Side-chain variation in a minibinder against a Bacteroidota four-helix bundle protein

A binding site made of helices poses a problem of both shape and solvation: a partner must fit among projecting side chains and compensate for any water it strips from polar groups. The target here, a four-helix bundle protein from Bacteroidota, presents such a site, with nonpolar and charged residues side by side.

The target sequence is: MTSNQKAQILEDRLIAFAIRIIKVADNLPKTFSGQHFSKQIVRSGSAPALLYGEARGAQSDKDFRHKSSIALKELRETYINLKIILGAKYLSDHRLKDLIVENNELISIFVATVRSLDKKLNAGRGLADRRA

The starting minibinder, of 70 residues, is: NDDDDPTPEARLRRFLRVKRLIKHLIRVLKKFWQEEEDGGKKERARDSYERFKKFGNIIIARRYRELINN

Structure prediction before any mutation:
């Protein structure tokens, strides 16, 4: 599997995640707090697909790292909100629990991505610094 | 299944599926923006819709270019 094929699979996975988030949002109660969580998770849960799609067009590793770190922040915000939704018993469906697991897996992927980019960028900077 | 099939027909089907999912997401975000009544929350909802519309279309365009160049 090529590097481009792997990136496309992750992009598709993030789009599918965003759609699953919308389904959760649509099933939250129409109370003040339910509508709050709906709007919060639709924004934060859809942003990683967008940011990753933009990151694939990035001009530099530094730009790619920046966009990836923002996607990670959005995934973490989504994760916390989904756990609150589950704990508040707004939804108790097995599919919400599976989505939380998927969210955590996506977080792990972006942590590794940012760490890999940090190592790449620091290796370049460390070499330049030693010569100076 | 279609995810691994290299034929032109399967590649087209995968592209159309991704395009359809992105268009659906744009419509949902537009609806959330249009239904929001609080000015501050409405501005944030509009920003989310506009961002996804812009970059969702960039994703579609990139996928289309990959489809026709392979």
């Amino acid at each position: 599997m090529t590097s481009n094929q792997k990136a496309q699979i992750l992009e598709d996975r993030l789009i599918a995640f965003a759609i699953r988030i919308i389904k959760v949002a649509d099933n939250l109660p129409k109370t003040f707090s339910g509508q709050h969580f709906s709007k919060q998770i639709v924004r934060s849960g859809s942003a990683p697909a967008l940011l990753y799609g933009e990151a694939r067009g990035a001009q530099s590793d530094k730009d790619f790292r920046h966009k990836s770190s923002i996607a990670l922040k959005e995934l973490r915000e989504t994760y916390i909100n989904l756990k609150i939704i589950l704990g508040a018993k707004y939804l108790s469906d097995h599919r919400l629990k599976d989505l939380i697991v998927e969210n955590n897996e996506l977080i792990s992927i972006f942590v590794a991505t940012v760490r890999s980019l940090d190592k790449k960028l620091n290796a370049g900077r460390g070499l330049a610094d030693r010569r100076a | 299944n279609d995810d691994d099939d290299p034929t032109p027909e399967a590649r087209l089907r995968r592209f159309l599926r991704v395009k359809r999912l992105i268009k659906h997401l744009i419509r949902v975000l537009k609806k959330f923006w249009q239904e929001e009544e609080d000015g501050g929350k409405k501005e944030r909802a509009r920003d989310s819709y506009e961002r996804f519309k812009k970059f969702g279309n960039i994703i579609i365009a990139r996928r289309y270019r990959e489809l026709i160049n392979n």

Every effect reported here rests on a computed assessment of a predicted interface, so neither structures nor outcomes are measured. Each mutant is made from the running best and compared with it. The starting design fills that role first, although it cannot be placed reliably on the target.

In the computational screen, E66D is predicted to leave binding about unchanged. The mutation shortens an acidic side chain in binder helix 2 while keeping its charge. Neither version docks with confidence, so there are no dependable contacts to compare, and Glu66 stays.

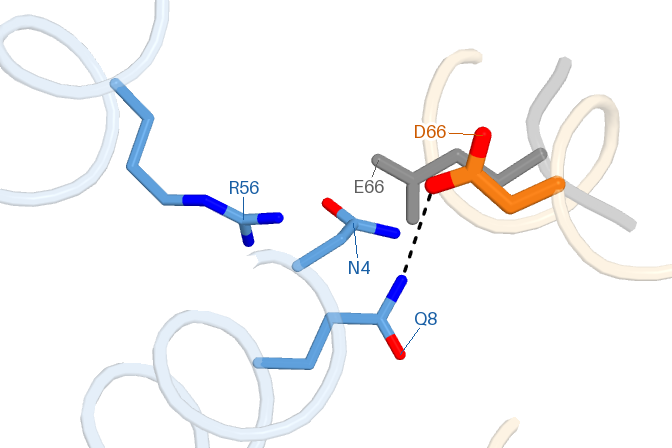
The E66D site is shown with target Asn4, Gln8 and Arg56, with the old side chain gray, the new one orange and target residues blue, as in all close-ups. Each close-up shows one of several predicted models, with close polar atoms joined by dashes; the text follows the consensus of the predictions, so the two can differ.

What E36Q and R62K do together is reduce predicted binding. One removes a negative charge from a binder loop, and the other exchanges basic groups in helix 2. With the pose still uncertain, contacts cannot explain the decline, and the pair is dropped.

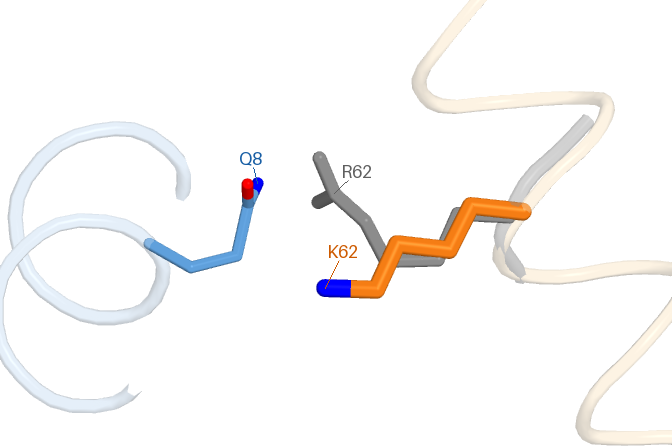
R62K is shown near target Gln8, with the old binder laid onto the new pose.

Against the running best, F55M with R62Y is computed to be worse. Helix 2 loses an aromatic ring at one position and gains one, in place of a charge, at the other. No reliable placement emerges to suggest a cause, and the starting design stands.

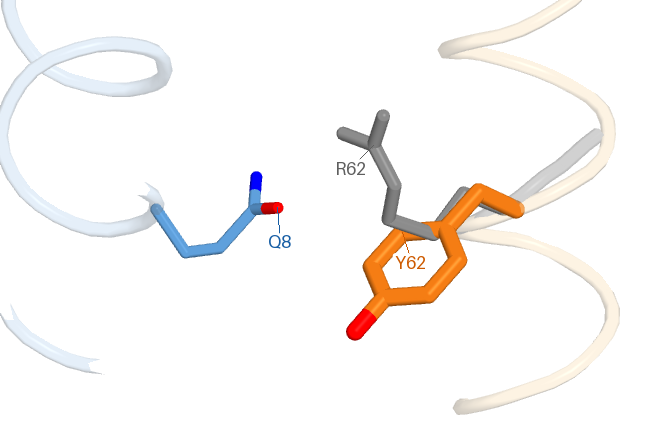
R62Y is shown near target Gln8, with the old binder superimposed on the new pose.

In the screen, S48F is predicted to strengthen binding greatly. The binder now adopts a defined pose, in which Phe48 of helix 2 lies against target Ser46, Ala47 and Leu50. The small serine and alanine side chains plausibly leave room for a ring, while the leucine offers nonpolar surface that binder Ser48 could do little to cover. This mutant becomes the running best.

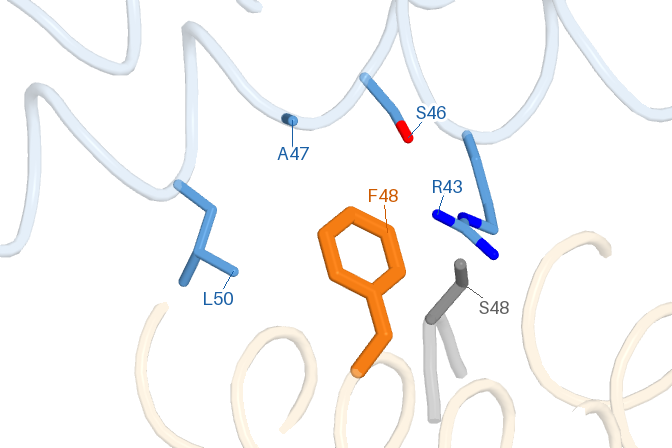
S48F is shown with target Arg43, Ser46, Ala47 and Leu50.

The effect of A45R with F48Q is to lower predicted binding sharply. Position 45 in helix 2 makes no lasting target contact as either residue, and Gln48 gives up all the packing of Phe48. Contacts also shift elsewhere, with binder His24 leaving target Ile19 and binder Leu29 meeting target Val42. Loss of the ring is the likelier cause, though the mutations are not separated. Neither is kept.

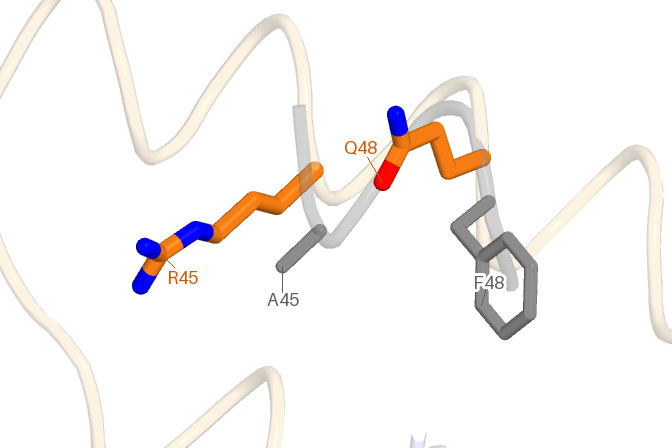
F48Q and A45R are shown with the old binder laid onto the new pose and no target residue near enough to draw.

Relative to the running best, L25R with E66R is modelled as far worse. Leu25 in binder helix 1 rests on target Ala18, Ile19 and Ile22, whereas binder Glu66 only grazes target Asn4 and Gln8. The mutant loses its defined pose and is set aside. A long, charged side chain on that nonpolar patch is the probable difficulty, but E66R may contribute.

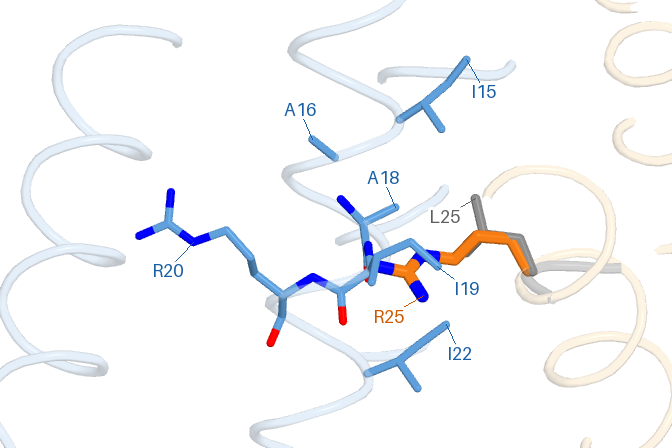
L25R is shown with the mutant laid onto the earlier pose, among target residues including Ile15, Ala18, Ile19 and Ile22.

The screen predicts that R44Y weakens binding greatly. Arg44 in helix 2 has no persistent target partner. Tyr44 reaches target Arg43, but binder Phe48 loses touch with target Ser46. The added contact may come at the cost of more valuable packing nearby, and Arg44 is retained.

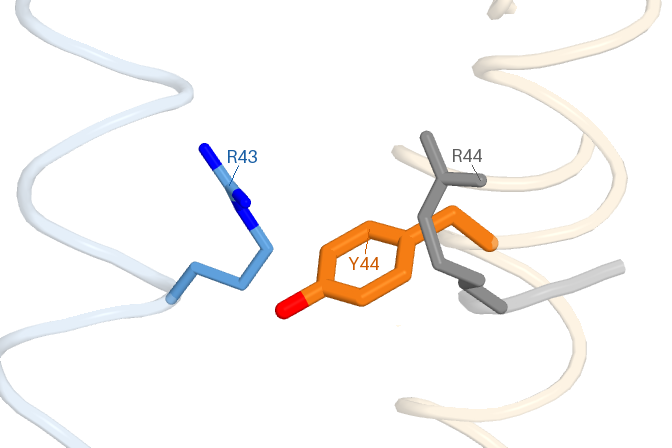
R44Y is shown beside target Arg43.

What F55K does is cut predicted binding severely. Phe55 in helix 2 spans target Glu11, Ala49, Leu50 and Gly53, and Lys55 keeps only the glycine contact. Alanine and glycine leave a shallow spot on a helix, which a broad ring probably fills better than a flexible, charged chain. Phe55 stays.

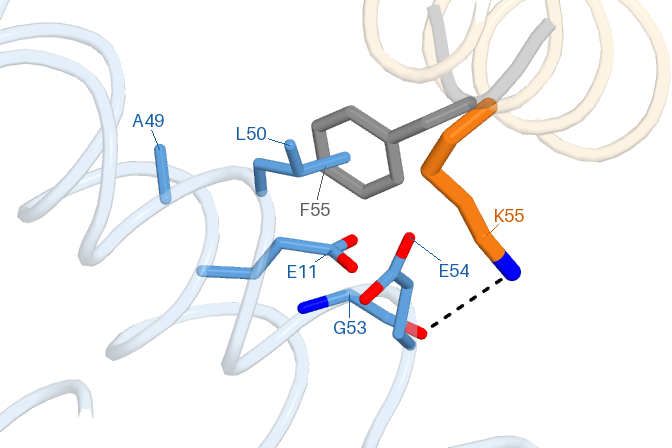
F55K is shown with target Glu11, Ala49, Leu50, Gly53 and Glu54.

Compared with the running best, L25W is computed to be far worse. The packing of binder Leu25 against target Ala18, Ile19 and Ile22 gives way to an uncertain pose. Tryptophan is hydrophobic but much bulkier, which suggests that space here is limited. The leucine is kept.

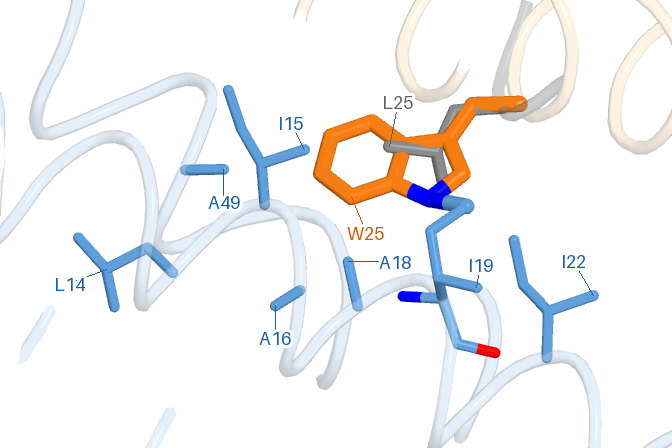
L25W is shown among target residues including Ile15, Ala18, Ile19, Ile22 and Ala49.

In the screen, F52I is predicted to weaken binding substantially. Phe52 in helix 2 touches target Ser46 and Leu50, while Ile52 reaches only Leu50. A new hydrogen bond from binder Arg63 to the backbone of target Gln8 does not compensate. The shorter, β-branched side chain may fit this setting poorly, and it is not carried forward.

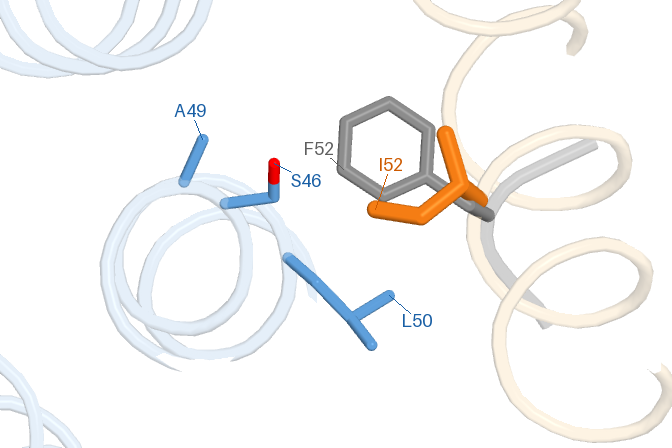
F52I is shown with target Ser46, Ala49 and Leu50.

The effect of L21D is to raise predicted binding. Leu21 in helix 1 contacts target Ile15 and Ile19, and Asp21 retains only Ile19, so the contacts do not explain the gain. The position may simply suit a polar side chain. This mutant, carrying Asp21 and Phe48, becomes the running best.

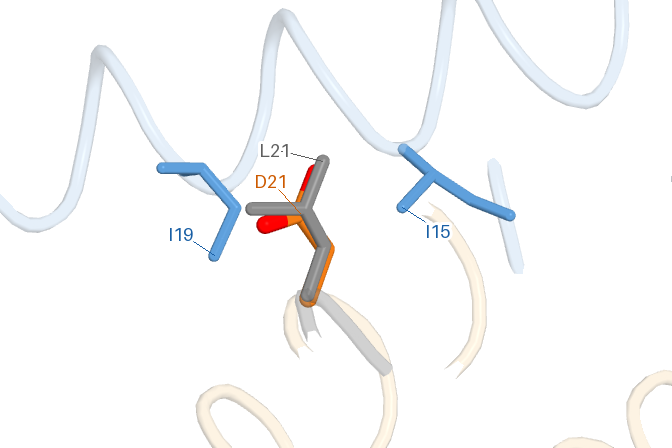
L21D is shown with target Ile15 and Ile19.

Against the running best, F52S with I59L is modelled as roughly equivalent. In helix 2, Ser52 loses target Ser46 and only brushes Leu50, while Leu59 meets target Glu11 as Ile59 does. Binder Leu25 shifts from target Ile19 and Ile22 to Ser46. That shift, Leu59 or the Asp21 background might explain the contrast with F52I, but a ring at position 52 is evidently not always required. The pair is not adopted.

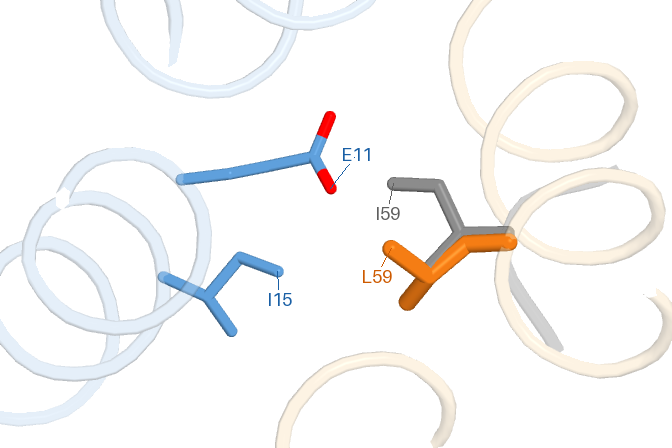
I59L is shown with target Glu11 and Ile15.

The screen predicts that L25V with L29P weakens binding greatly. Binder Leu25 sits on its nonpolar patch and Leu29 lightly touches target Val42 and Ser46, but the mutant cannot be placed reliably. Valine has less reach, and proline, lacking a backbone amide hydrogen, may distort helix 1. Either could be responsible, and both leucines stay.

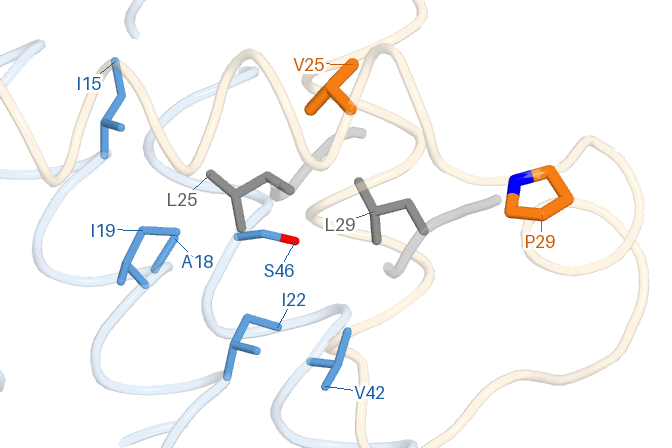
L25V and L29P are shown with the mutant laid onto the earlier pose, near target Ile15, Ala18, Ile19, Ile22, Val42 and Ser46.

What D21R does is leave predicted binding much as it is. Arg21 adds contacts with target Ile15 and Ala16 to the one with Ile19, without evident benefit. Since opposite charges fare alike and leucine fares less well, polarity may matter more here than the sign of the charge. Asp21 remains.

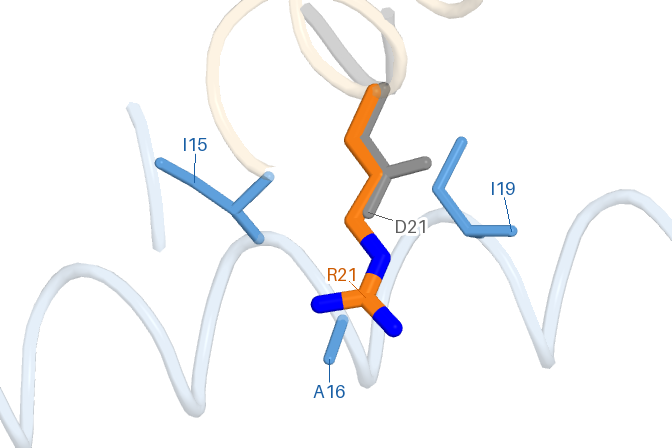
D21R is shown with target Ile15, Ala16 and Ile19.

Relative to the running best, F52W with I58R is computed to be better. Trp52 keeps the packing against target Ser46 and Leu50, adds Ala49 and forms a hydrogen bond to the Ser46 backbone, something an indole NH can do and a phenyl ring cannot. Further along helix 2, Arg58 just reaches target Gly53, whereas Ile58 has no stable contact.

Helix 1 also adjusts. Binder Asp21 forms a salt bridge with target Lys23, and binder His24 trades target Ile19 for a hydrogen bond to Asp26. Binder Leu25 moves from target Ala18 to Ser46, and binder Ile22 leaves target Ile15. This comparison alone cannot apportion the gain, and both mutations enter the running best.

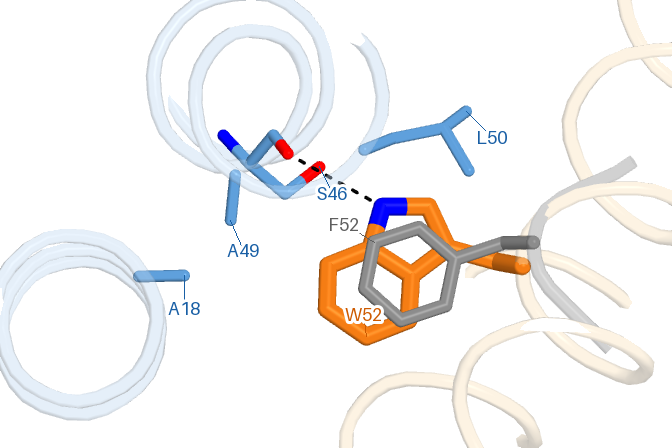
F52W is shown with target Ala18, Ser46, Ala49 and Leu50.

In the screen, the reversion W52F is predicted to weaken binding. Phe52 loses the backbone hydrogen bond and the contact with target Ala49, although binder Ile22 and Leu25 pick up target Ile15 and Ile22, respectively. Because Arg58 is unchanged, this mutant isolates a benefit of tryptophan, probably from its wider ring and hydrogen-bond donor. Trp52 is retained.

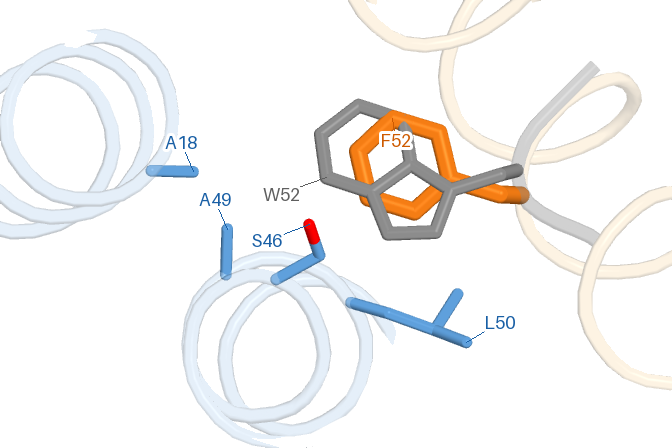
W52F is shown with target Ala18, Ser46, Ala49 and Leu50.

The best design overall carries L21D, S48F, F52W and I58R. It has a confidently modelled interface and is predicted to bind far better than the start.

Its sequence is: NDDDDPTPEARLRRFLRVKRDIKHLIRVLKKFWQEEEDGGKKERARDFYERWKKFGNRIIARRYRELINN

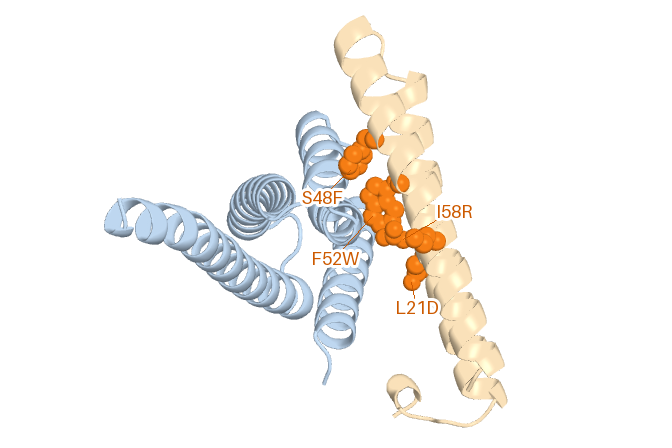
The whole final complex is shown with the target pale blue, the binder pale orange and the side chains that differ from the start as orange spheres.

The predictions favor an aromatic stripe along binder helix 2, with Phe48, Trp52 and Phe55 gathered around target Leu50 and covering the small residues Ser46, Ala47, Ala49 and Gly53. On helix 1 they favor a medium-sized aliphatic residue, leucine, at position 25, and a polar residue at 21. Binder Val28 and Phe32 extend the packing to target Ile22 and Val42, though neither is varied here.

Modelled salt bridges border this core, joining binder Asp21 to target Lys23, binder Glu36 to target Lys39, binder Arg51 to target Glu54, and binder Arg62 and Arg63 to target Asp12. Their individual worth is not established. The predictions disfavor lysine at 55, isoleucine at 52, tryptophan at 25 and tyrosine at 44. Less directly, through paired mutations, they also argue against a polar residue at 48, a charge at 25 and proline within helix 1.